Q: The target is bacterial thioredoxin: MAKEITTANFETEVLKSEKPVLIDFWATWCGPCMRQGPVVEELAEEGYAVGKVDVDQNMALAQQFRVVSIPTLILFKDGAEVKRFVGLTSKEELKSALEG

The starting antibody Fv, numbered sequentially along each chain, is: VH: QVQLVESGGGVVRPGRSLRLSCAASGFTFSKHPMNWVRQAPGKGLEWVAYIGRKGKDKYYRDSVKGRFTISRDDSKNTLYLQMNSLRTEDTAVYYCARDGVEETPRPLTFIGMDVWGLGTTVTVSS VL: DIVMTQSPLSLSVTPGEPASISCRSSQSLLDPLGINYLDWYLQKPGHSPQLLIYLASNRYSGVPDRFSGSGSGTEYTLKISRVEAEDVGVYYCMQDHYVPPTFGQGTKLEIK

Predicted structure:
């Protein structure tokens, strides 16, 4: 299951994670996000560290990372953003980034 | 040939339940997200519900949330819509529709609802 | 919900002549990658809908090249270069940028 990430748990679950974490910035009104969600859940089922941030409930996080459109997926390693994907992104592209 | 066939429609009183089925053939059902779209008599199209290809991600229009449940059984190549607490405004022809999926390496592209069923009629009246 | 407004609501065309149908959305359907989340469907009399155009301008497989889509942001157009008898029916635009996906009210195309 992809983990719900909020302002409250972001530091612990993402920045302090010992393995790469992929974060899907989304909103309930976003049509493409509806289609990105299943891809993220497939990665979670395969054991990758993935999470989701609802930008309407966590605007400060979206602003901190300058998320200006959704979906946007950001890969974090060792407490830092290392790559981002704007718009619908394939499972294979995300998986390659998580492994690489 | 690629085909979707709905069944389970009927005439029921308000407050009752119906379960719609949509049988898929001629394609790999498990690779496609699925939708229900309805059309009231003499009216336009109205999206009802969506289910992702893994069967976990589900979305509903607000007017049916809590009353309708979309589900799928990939072993039977079948999509379902459980409709509880039916209201007269739920009267419509119900279509199942698959999302088209472009299987190119990049980018992932959903083509819209590229295959539709024949429809099954639900009438909710006193 | 995003309101999709089609114009005209009814169109009567002589065979062989062009037709144009407009669709306007209450909010932009354009994303930062330049993708417009707008599809066009045709529902022929007595039939279920069929996909014609996806993502504003891409013709679905098997759709004749006399059909073309254009537009961006909040305004979109479906054009038929030479209307044929089998083109009769109701045309719907649909946005899929916002949940719920929403359809226009439909444009009925008839032959004069």
């Amino acid at each position: 299951m992809a983990k719900e990430i909020t302002t409250a748990n972001f530091e612990t679950e993402v920045l302090k994670s010992e393995k790469p974490v992929l974060i899907d910035f989304w909103a309930t009104w976003c049509g493409p996000c509806m289609r990105q969600g299943p891809v993220v859940e497939e990665l979670a089922e395969e054991g990758y560290a993935v999470g989701k941030v609802d930008v309407d409930q966590n605007m400060a996080l979206a602003q901190q990372f300058r998320v200006v459109s959704i979906p946007t997926l950001i890969l974090f390693k060792d407490g830092a953003e290392v790559k981002r994907f704007v718009g619908l992104t394939s499972k294979e592209e995300l998986k390659s980034a998580l492994e690489g | 040939q690629v085909q979707l066939v709905e069944s389970g429609g009927g005439v029921v009183r308000p407050g009752r339940s119906l379960r719609l089925s949509c049988a898929a053939s001629g394609f790999t059902f498990s690779k496609h997200p699925m939708n229900w779209v309805r059309q009231a008599p003499g009216k336009g199209l109205e999206w009802v519900a969506y289910i992702g290809r893994k069967g976990k991600d589900k979305y509903y229009r607000d007017s049916v949330k809590g009353r309708f449940t979309i589900s799928r059984d990939d072993s039977k190549n079948t999509l379902y819509l459980q409709m509880n607490s039916l209201r007269t405004e739920d009267t419509a022809v119900y279509y199942c529709a698959r999302d088209g999926v472009e299987e190119t390496p990049r980018p992932l592209t959903f083509i819209g609802m590229d295959v539709w069923g024949l429809g099954t009629t639900v009438t909710v009246s006193s | 919900d995003i309101v999709m407004t089609q114009s005209p609501l009814s169109l009567s065309v002589t065979p062989g002549e062009p037709a144009s149908i407009s669709c306007r959305s209450s909010q932009s359907l354009l994303d930062p990658l330049g993708i417009n989340y707008l599809d066009w469907y045709l529902q022929k009399p007595g039939h279920s809908p069929q996909l014609l155009i996806y993502l504003a301008s891409n013709r679905y497989s098997g759709v004749p090249d006399r059909f073309s889509g254009s537009g961006s942001g909040t305004e979109y157009t479906l054009k038929i270069s030479r209307v044929e008898a089998e083109d009769v029916g109701v045309y719907y635009c649909m946005q899929d940028h916002y949940v719920p996906p929403t359809f226009g009210q439909g444009t009925k195309l008839e032959i004069k």

A: All structures and binding effects here are computed, and none has been tested experimentally.

Q: Heavy Gly52, in CDR-H2, only grazes target Pro38. Does p.Gly52Tyr make this antibody a better binder?

A: No, it's predicted to be about the same. Tyrosine lies against target Pro38, Val39 and Glu42 and hydrogen-bonds to Glu42, but the added contact brings no clear benefit. The starting design remains the parent.

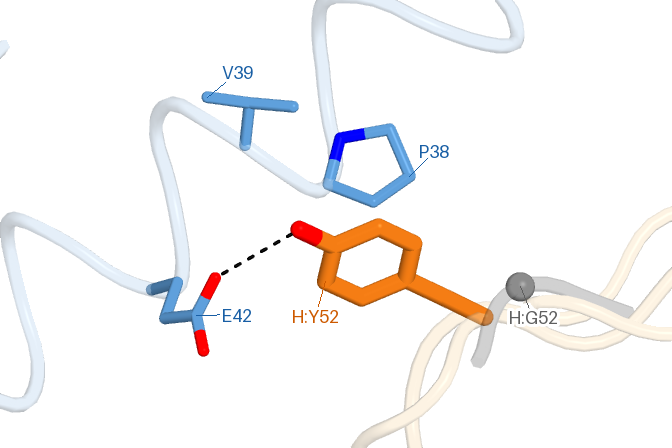
Heavy p.Gly52Tyr, with the old residue gray, the new one orange, and target Pro38, Val39 and Glu42 blue. Only one of the repeated predictions is pictured each time, with dashes for its possible hydrogen bonds; the text follows the consensus of the predictions, so the two can differ.

Q: Heavy Phe110 in CDR-H3 rests on target Arg35, and light Pro32 in CDR-L1 on target Ser69. Say whether heavy p.Phe110Pro with light p.Pro32Met raises binding.

A: It does in the predictions, and this candidate becomes the parent. Heavy Pro110 meets target Leu88, while light Met32 keeps the contact with target Ser69. Proline may stiffen its loop usefully, but either mutation could be responsible.

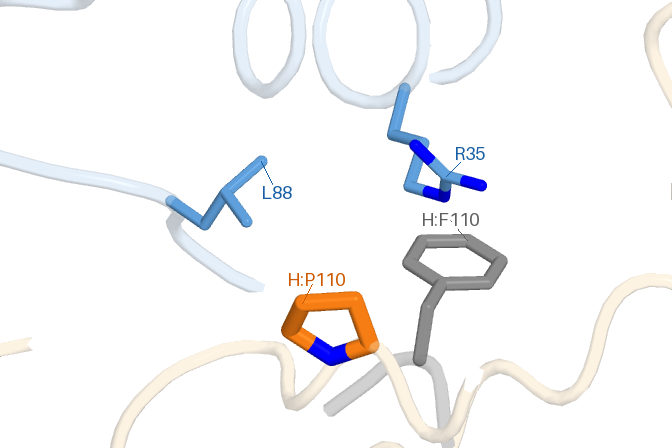
Heavy p.Phe110Pro with target Arg35 and Leu88.

Q: Heavy Arg53 in CDR-H2 forms a salt bridge with target Glu42. If you tried p.Arg53Pro, what would you anticipate for binding?

A: Essentially no predicted change, so the parent stays. Proline gives up the bridge and touches target Pro38, while heavy Lys54 replaces heavy Lys56 in pairing with target Glu45. The arginine's bridge seems dispensable.

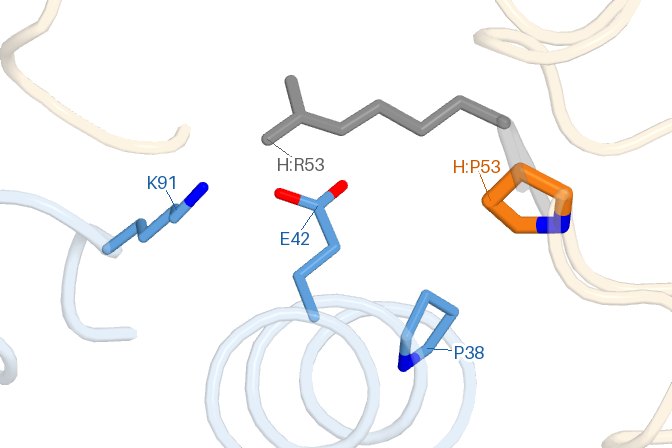
Heavy p.Arg53Pro with target Pro38, Glu42 and Lys91.

Q: Light His97 in CDR-L3 shares a backbone hydrogen bond with target Gly31. Does p.His97Lys make a better binder?

A: No, modeled binding is much the same, and histidine stays. Lysine keeps that bond, which uses only main-chain atoms and so probably depends little on the side chain.

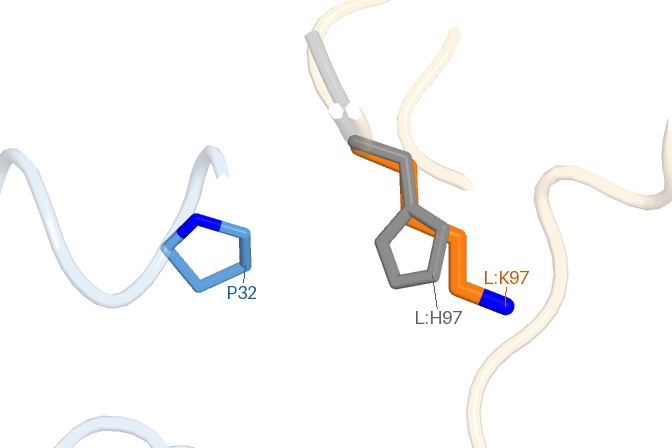
Light p.His97Lys with target Pro32.

Q: Heavy Pro110 sits against target Leu88. Say whether p.Pro110Asp raises binding.

A: It doesn't; it lowers predicted binding, so proline is kept. Aspartate trades that contact for a salt bridge with target Arg35. Heavy Asp99 and light Asp96 already pair with this arginine, so another bridge may not repay the loss of proline's rigid, nonpolar ring.

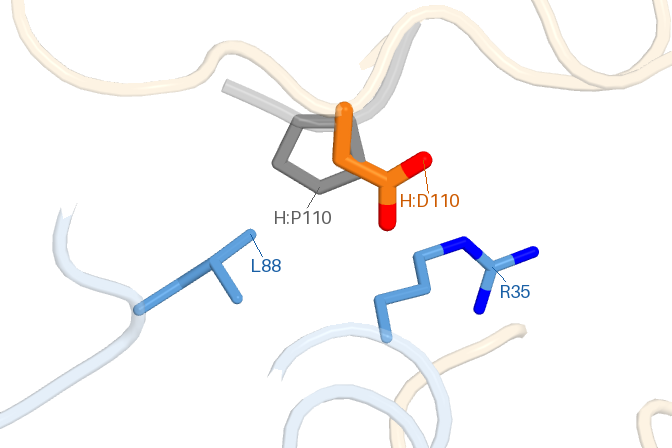
Heavy p.Pro110Asp with target Arg35 and Leu88.

Q: Heavy Gly100 in CDR-H3 has no consistent contact with the target. What would you anticipate from p.Gly100Glu?

A: A predicted improvement, making this the new parent. Glutamate has no consistent contact either, but heavy Arg106 now reaches target Phe85 and Thr89, heavy Pro107 meets target Gly87, and heavy Pro110 leaves target Leu88. Replacing a flexible glycine may act indirectly, through loop shape.

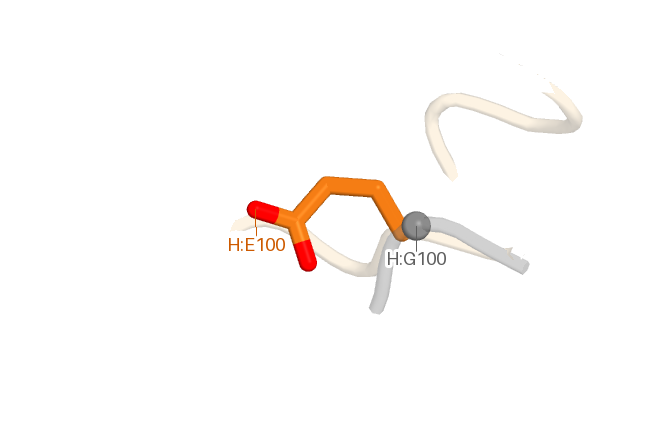
Heavy p.Gly100Glu, with no target residue near enough to draw.

Q: Heavy Pro33 in CDR-H1 also lacks a lasting target contact. Does p.Pro33Asp make a better binder?

A: Yes, a far better one by prediction, and it is carried forward. Aspartate and heavy Arg53 both settle against target Pro38. Heavy Lys54 reaches target Glu41 and takes over the bridge to target Glu45 from heavy Lys56, while heavy Arg106 loses its new contacts. The loops may sit better on the target helix, though these contacts hardly explain so large a gain.

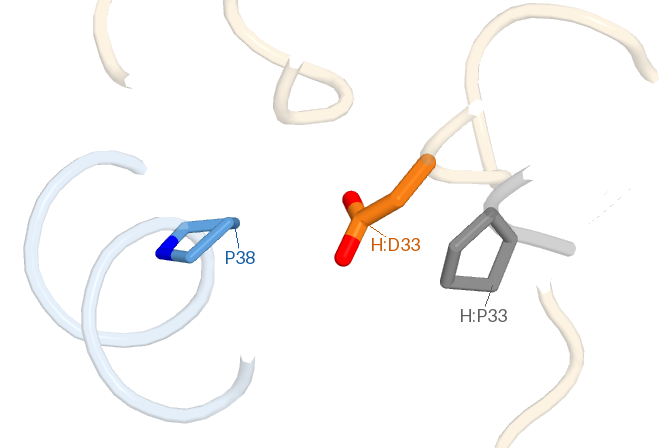
Heavy p.Pro33Asp with target Pro38.

Q: Heavy Lys54 lies along target Glu41, Glu42 and Glu45, and heavy Leu108 in CDR-H3 touches target Leu88 and Thr89. Say whether p.Lys54Arg with p.Leu108Glu raises binding.

A: It doesn't; computed binding is flat, and neither is kept. Arginine preserves lysine's contacts. Glutamate touches target Leu88 and Ser90, with a backbone hydrogen bond to the former. Heavy Lys56 gains a bridge to target Glu41 as heavy Arg53 loses its own, so gains and losses may cancel.

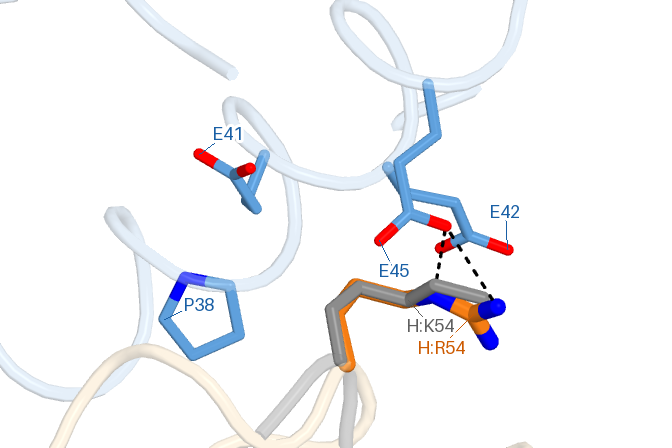
Heavy p.Lys54Arg with target Pro38, Glu41, Glu42 and Glu45.

Q: Heavy Tyr50 in CDR-H2 presses on target Met34, and light Asp96 in CDR-L3 pairs with target Arg35. What would you expect from heavy p.Tyr50Val with light p.Asp96Tyr?

A: A decline in predicted binding, so the parent stands. Valine scarcely reaches target Met34, and the new tyrosine touches target Arg35 without balancing its charge. Either loss could be responsible, and a new hydrogen bond from heavy Glu103 to target Lys91's backbone apparently cannot compensate.

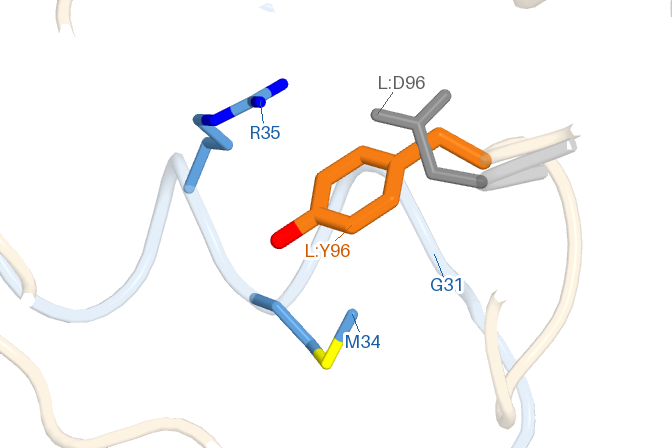
Light p.Asp96Tyr with target Gly31, Met34 and Arg35.

Q: Heavy Asp57 in CDR-H2 touches target Gly37 and Pro38, bridges to target Lys52 and lies near the like-charged target Glu41. Does p.Asp57Asn, with heavy p.Tyr50Asp beside target Met34, make a better binder?

A: No, a far worse one in the model, and both are dropped. Asparagine keeps the packing and relieves the repulsion but loses the bridge. Heavy Asp50 still touches target Met34, where a charge is probably a poor substitute for an aromatic ring, although the two effects cannot be separated.

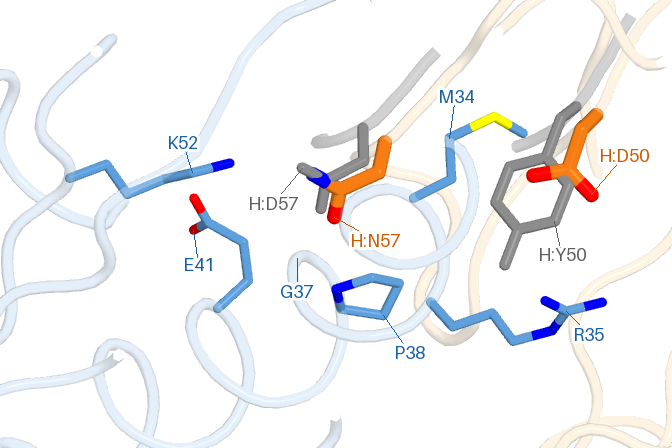
Heavy p.Asp57Asn and p.Tyr50Asp with target Met34, Arg35, Gly37, Pro38, Glu41 and Lys52.

Q: Light Tyr98 in CDR-L3 leans on target Trp29. Say whether p.Tyr98Phe raises binding.

A: It doesn't; predicted binding is level, and tyrosine stays. Phenylalanine makes the same contact, suggesting that the hydroxyl adds little.

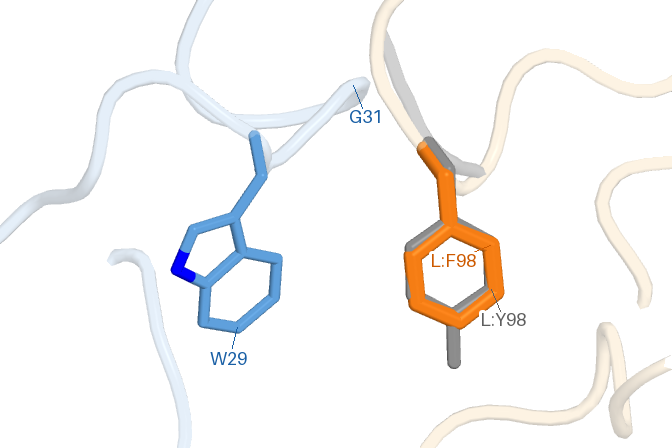
Light p.Tyr98Phe with target Trp29 and Gly31.

Q: Heavy Tyr59 in CDR-H2 also lies against target Met34. If you tried p.Tyr59Leu, what would you anticipate?

A: A decline in modeled binding, so tyrosine is retained. Leucine still touches the methionine, but heavy Asp33, Arg53 and Lys56 lose packing along the target helix. The broad ring may support this arrangement better than a branched side chain.

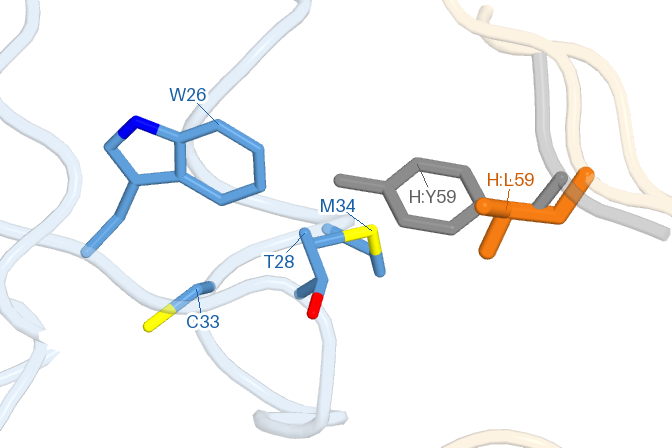
Heavy p.Tyr59Leu with target Trp26, Thr28, Cys33 and Met34.

Q: Light Val99 in CDR-L3 touches target Trp29 and Met34, with a backbone hydrogen bond to the tryptophan. Does p.Val99Leu make a better binder?

A: No, the prediction is about the same, and valine stays. Leucine keeps those interactions and adds target Cys30 and Gly31, but the smaller side chain seems sufficient.

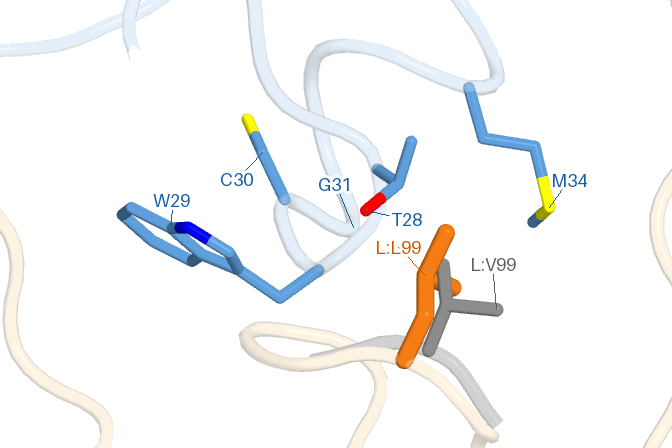
Light p.Val99Leu with target Thr28, Trp29, Cys30, Gly31 and Met34.

Q: Heavy Lys56 in CDR-H2 touches target Glu41, and heavy Asp99 in CDR-H3 bridges to target Arg35. Say whether p.Lys56Asn with p.Asp99Trp raises binding.

A: It doesn't; computed binding falls, and the parent is unchanged. Asparagine hydrogen-bonds to target Glu41, while tryptophan lies against target Met34 and Arg35. The lost salt bridge is a plausible cause, though neither mutation is assessed alone.

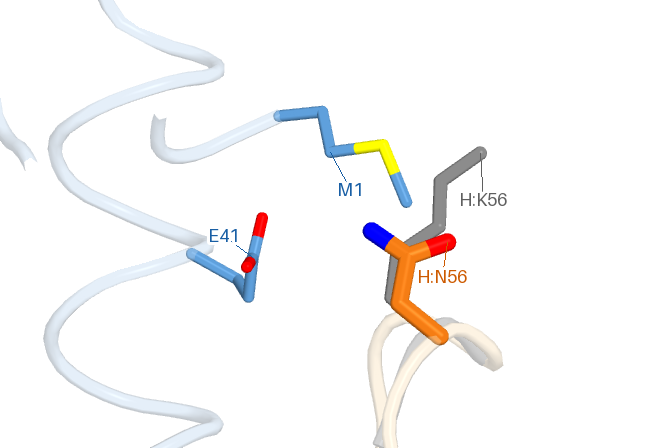
Heavy p.Lys56Asn with target Met1 and Glu41.

Q: Heavy Asp33 rests on target Pro38. What would you anticipate from p.Asp33Tyr?

A: A steep predicted decline, so aspartate stays. Tyrosine touches target Pro38 and Arg35 and hydrogen-bonds to the latter's backbone, but heavy Arg53, Lys54 and Lys56 lose helix contacts. Since aspartate also far outranks proline, its small size and negative charge together may suit this spot near target Arg35.

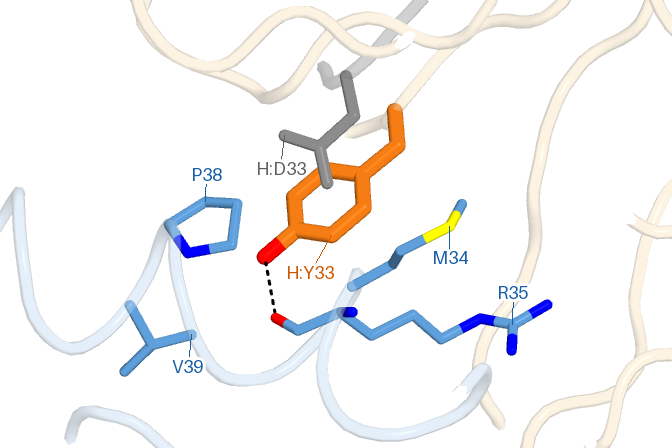
Heavy p.Asp33Tyr with target Met34, Arg35, Pro38 and Val39.

Q: Light Leu33 in CDR-L1 contacts target Val86. Does p.Leu33Phe make a better binder?

A: No, predicted binding is essentially unchanged, and leucine stays. Phenylalanine covers target Gly87 as well, but either hydrophobic side chain appears adequate.

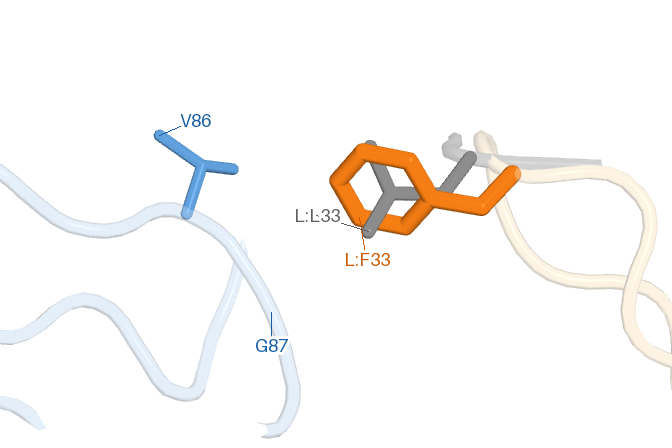
Light p.Leu33Phe with target Val86 and Gly87.

Q: Which candidate is best overall?

A: The one carrying heavy p.Pro33Asp, p.Gly100Glu and p.Phe110Pro with light p.Pro32Met. It is predicted to bind far better than the start, and its interface is modeled with confidence.

Its sequence is: VH: QVQLVESGGGVVRPGRSLRLSCAASGFTFSKHDMNWVRQAPGKGLEWVAYIGRKGKDKYYRDSVKGRFTISRDDSKNTLYLQMNSLRTEDTAVYYCARDEVEETPRPLTPIGMDVWGLGTTVTVSS VL: DIVMTQSPLSLSVTPGEPASISCRSSQSLLDMLGINYLDWYLQKPGHSPQLLIYLASNRYSGVPDRFSGSGSGTEYTLKISRVEAEDVGVYYCMQDHYVPPTFGQGTKLEIK

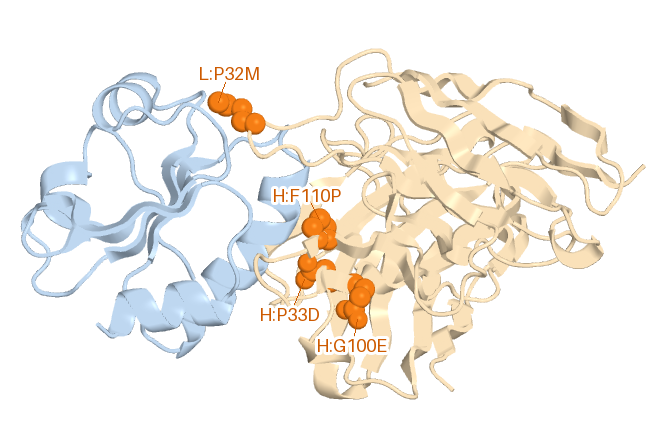
The final complex, with the target pale blue, the binder pale orange, and side chains that differ from the start as orange spheres.

Q: What does this target want from a binder?

A: The predictions favor aromatic rings against target Met34, at heavy Tyr59 and probably heavy Tyr50, and acidic partners for target Arg35 at heavy Asp99 and light Asp96. The evidence for those last three comes only from paired mutations. They strongly favor the small, acidic heavy Asp33 beside target Pro38. They also prefer glutamate to glycine at heavy position 100, and favor heavy Pro110 by target Leu88 together with light Met32 by target Ser69.

Light positions 97 to 99 hold the loop around target Trp29 through backbone bonds and nonpolar packing, and they tolerate some variation, as does light position 33. The models argue against aspartate at heavy position 110 and probably 50, tyrosine at heavy position 33, and trading the salt bridges to target Arg35 for bulk. Extra contact alone is no reliable sign of better predicted binding.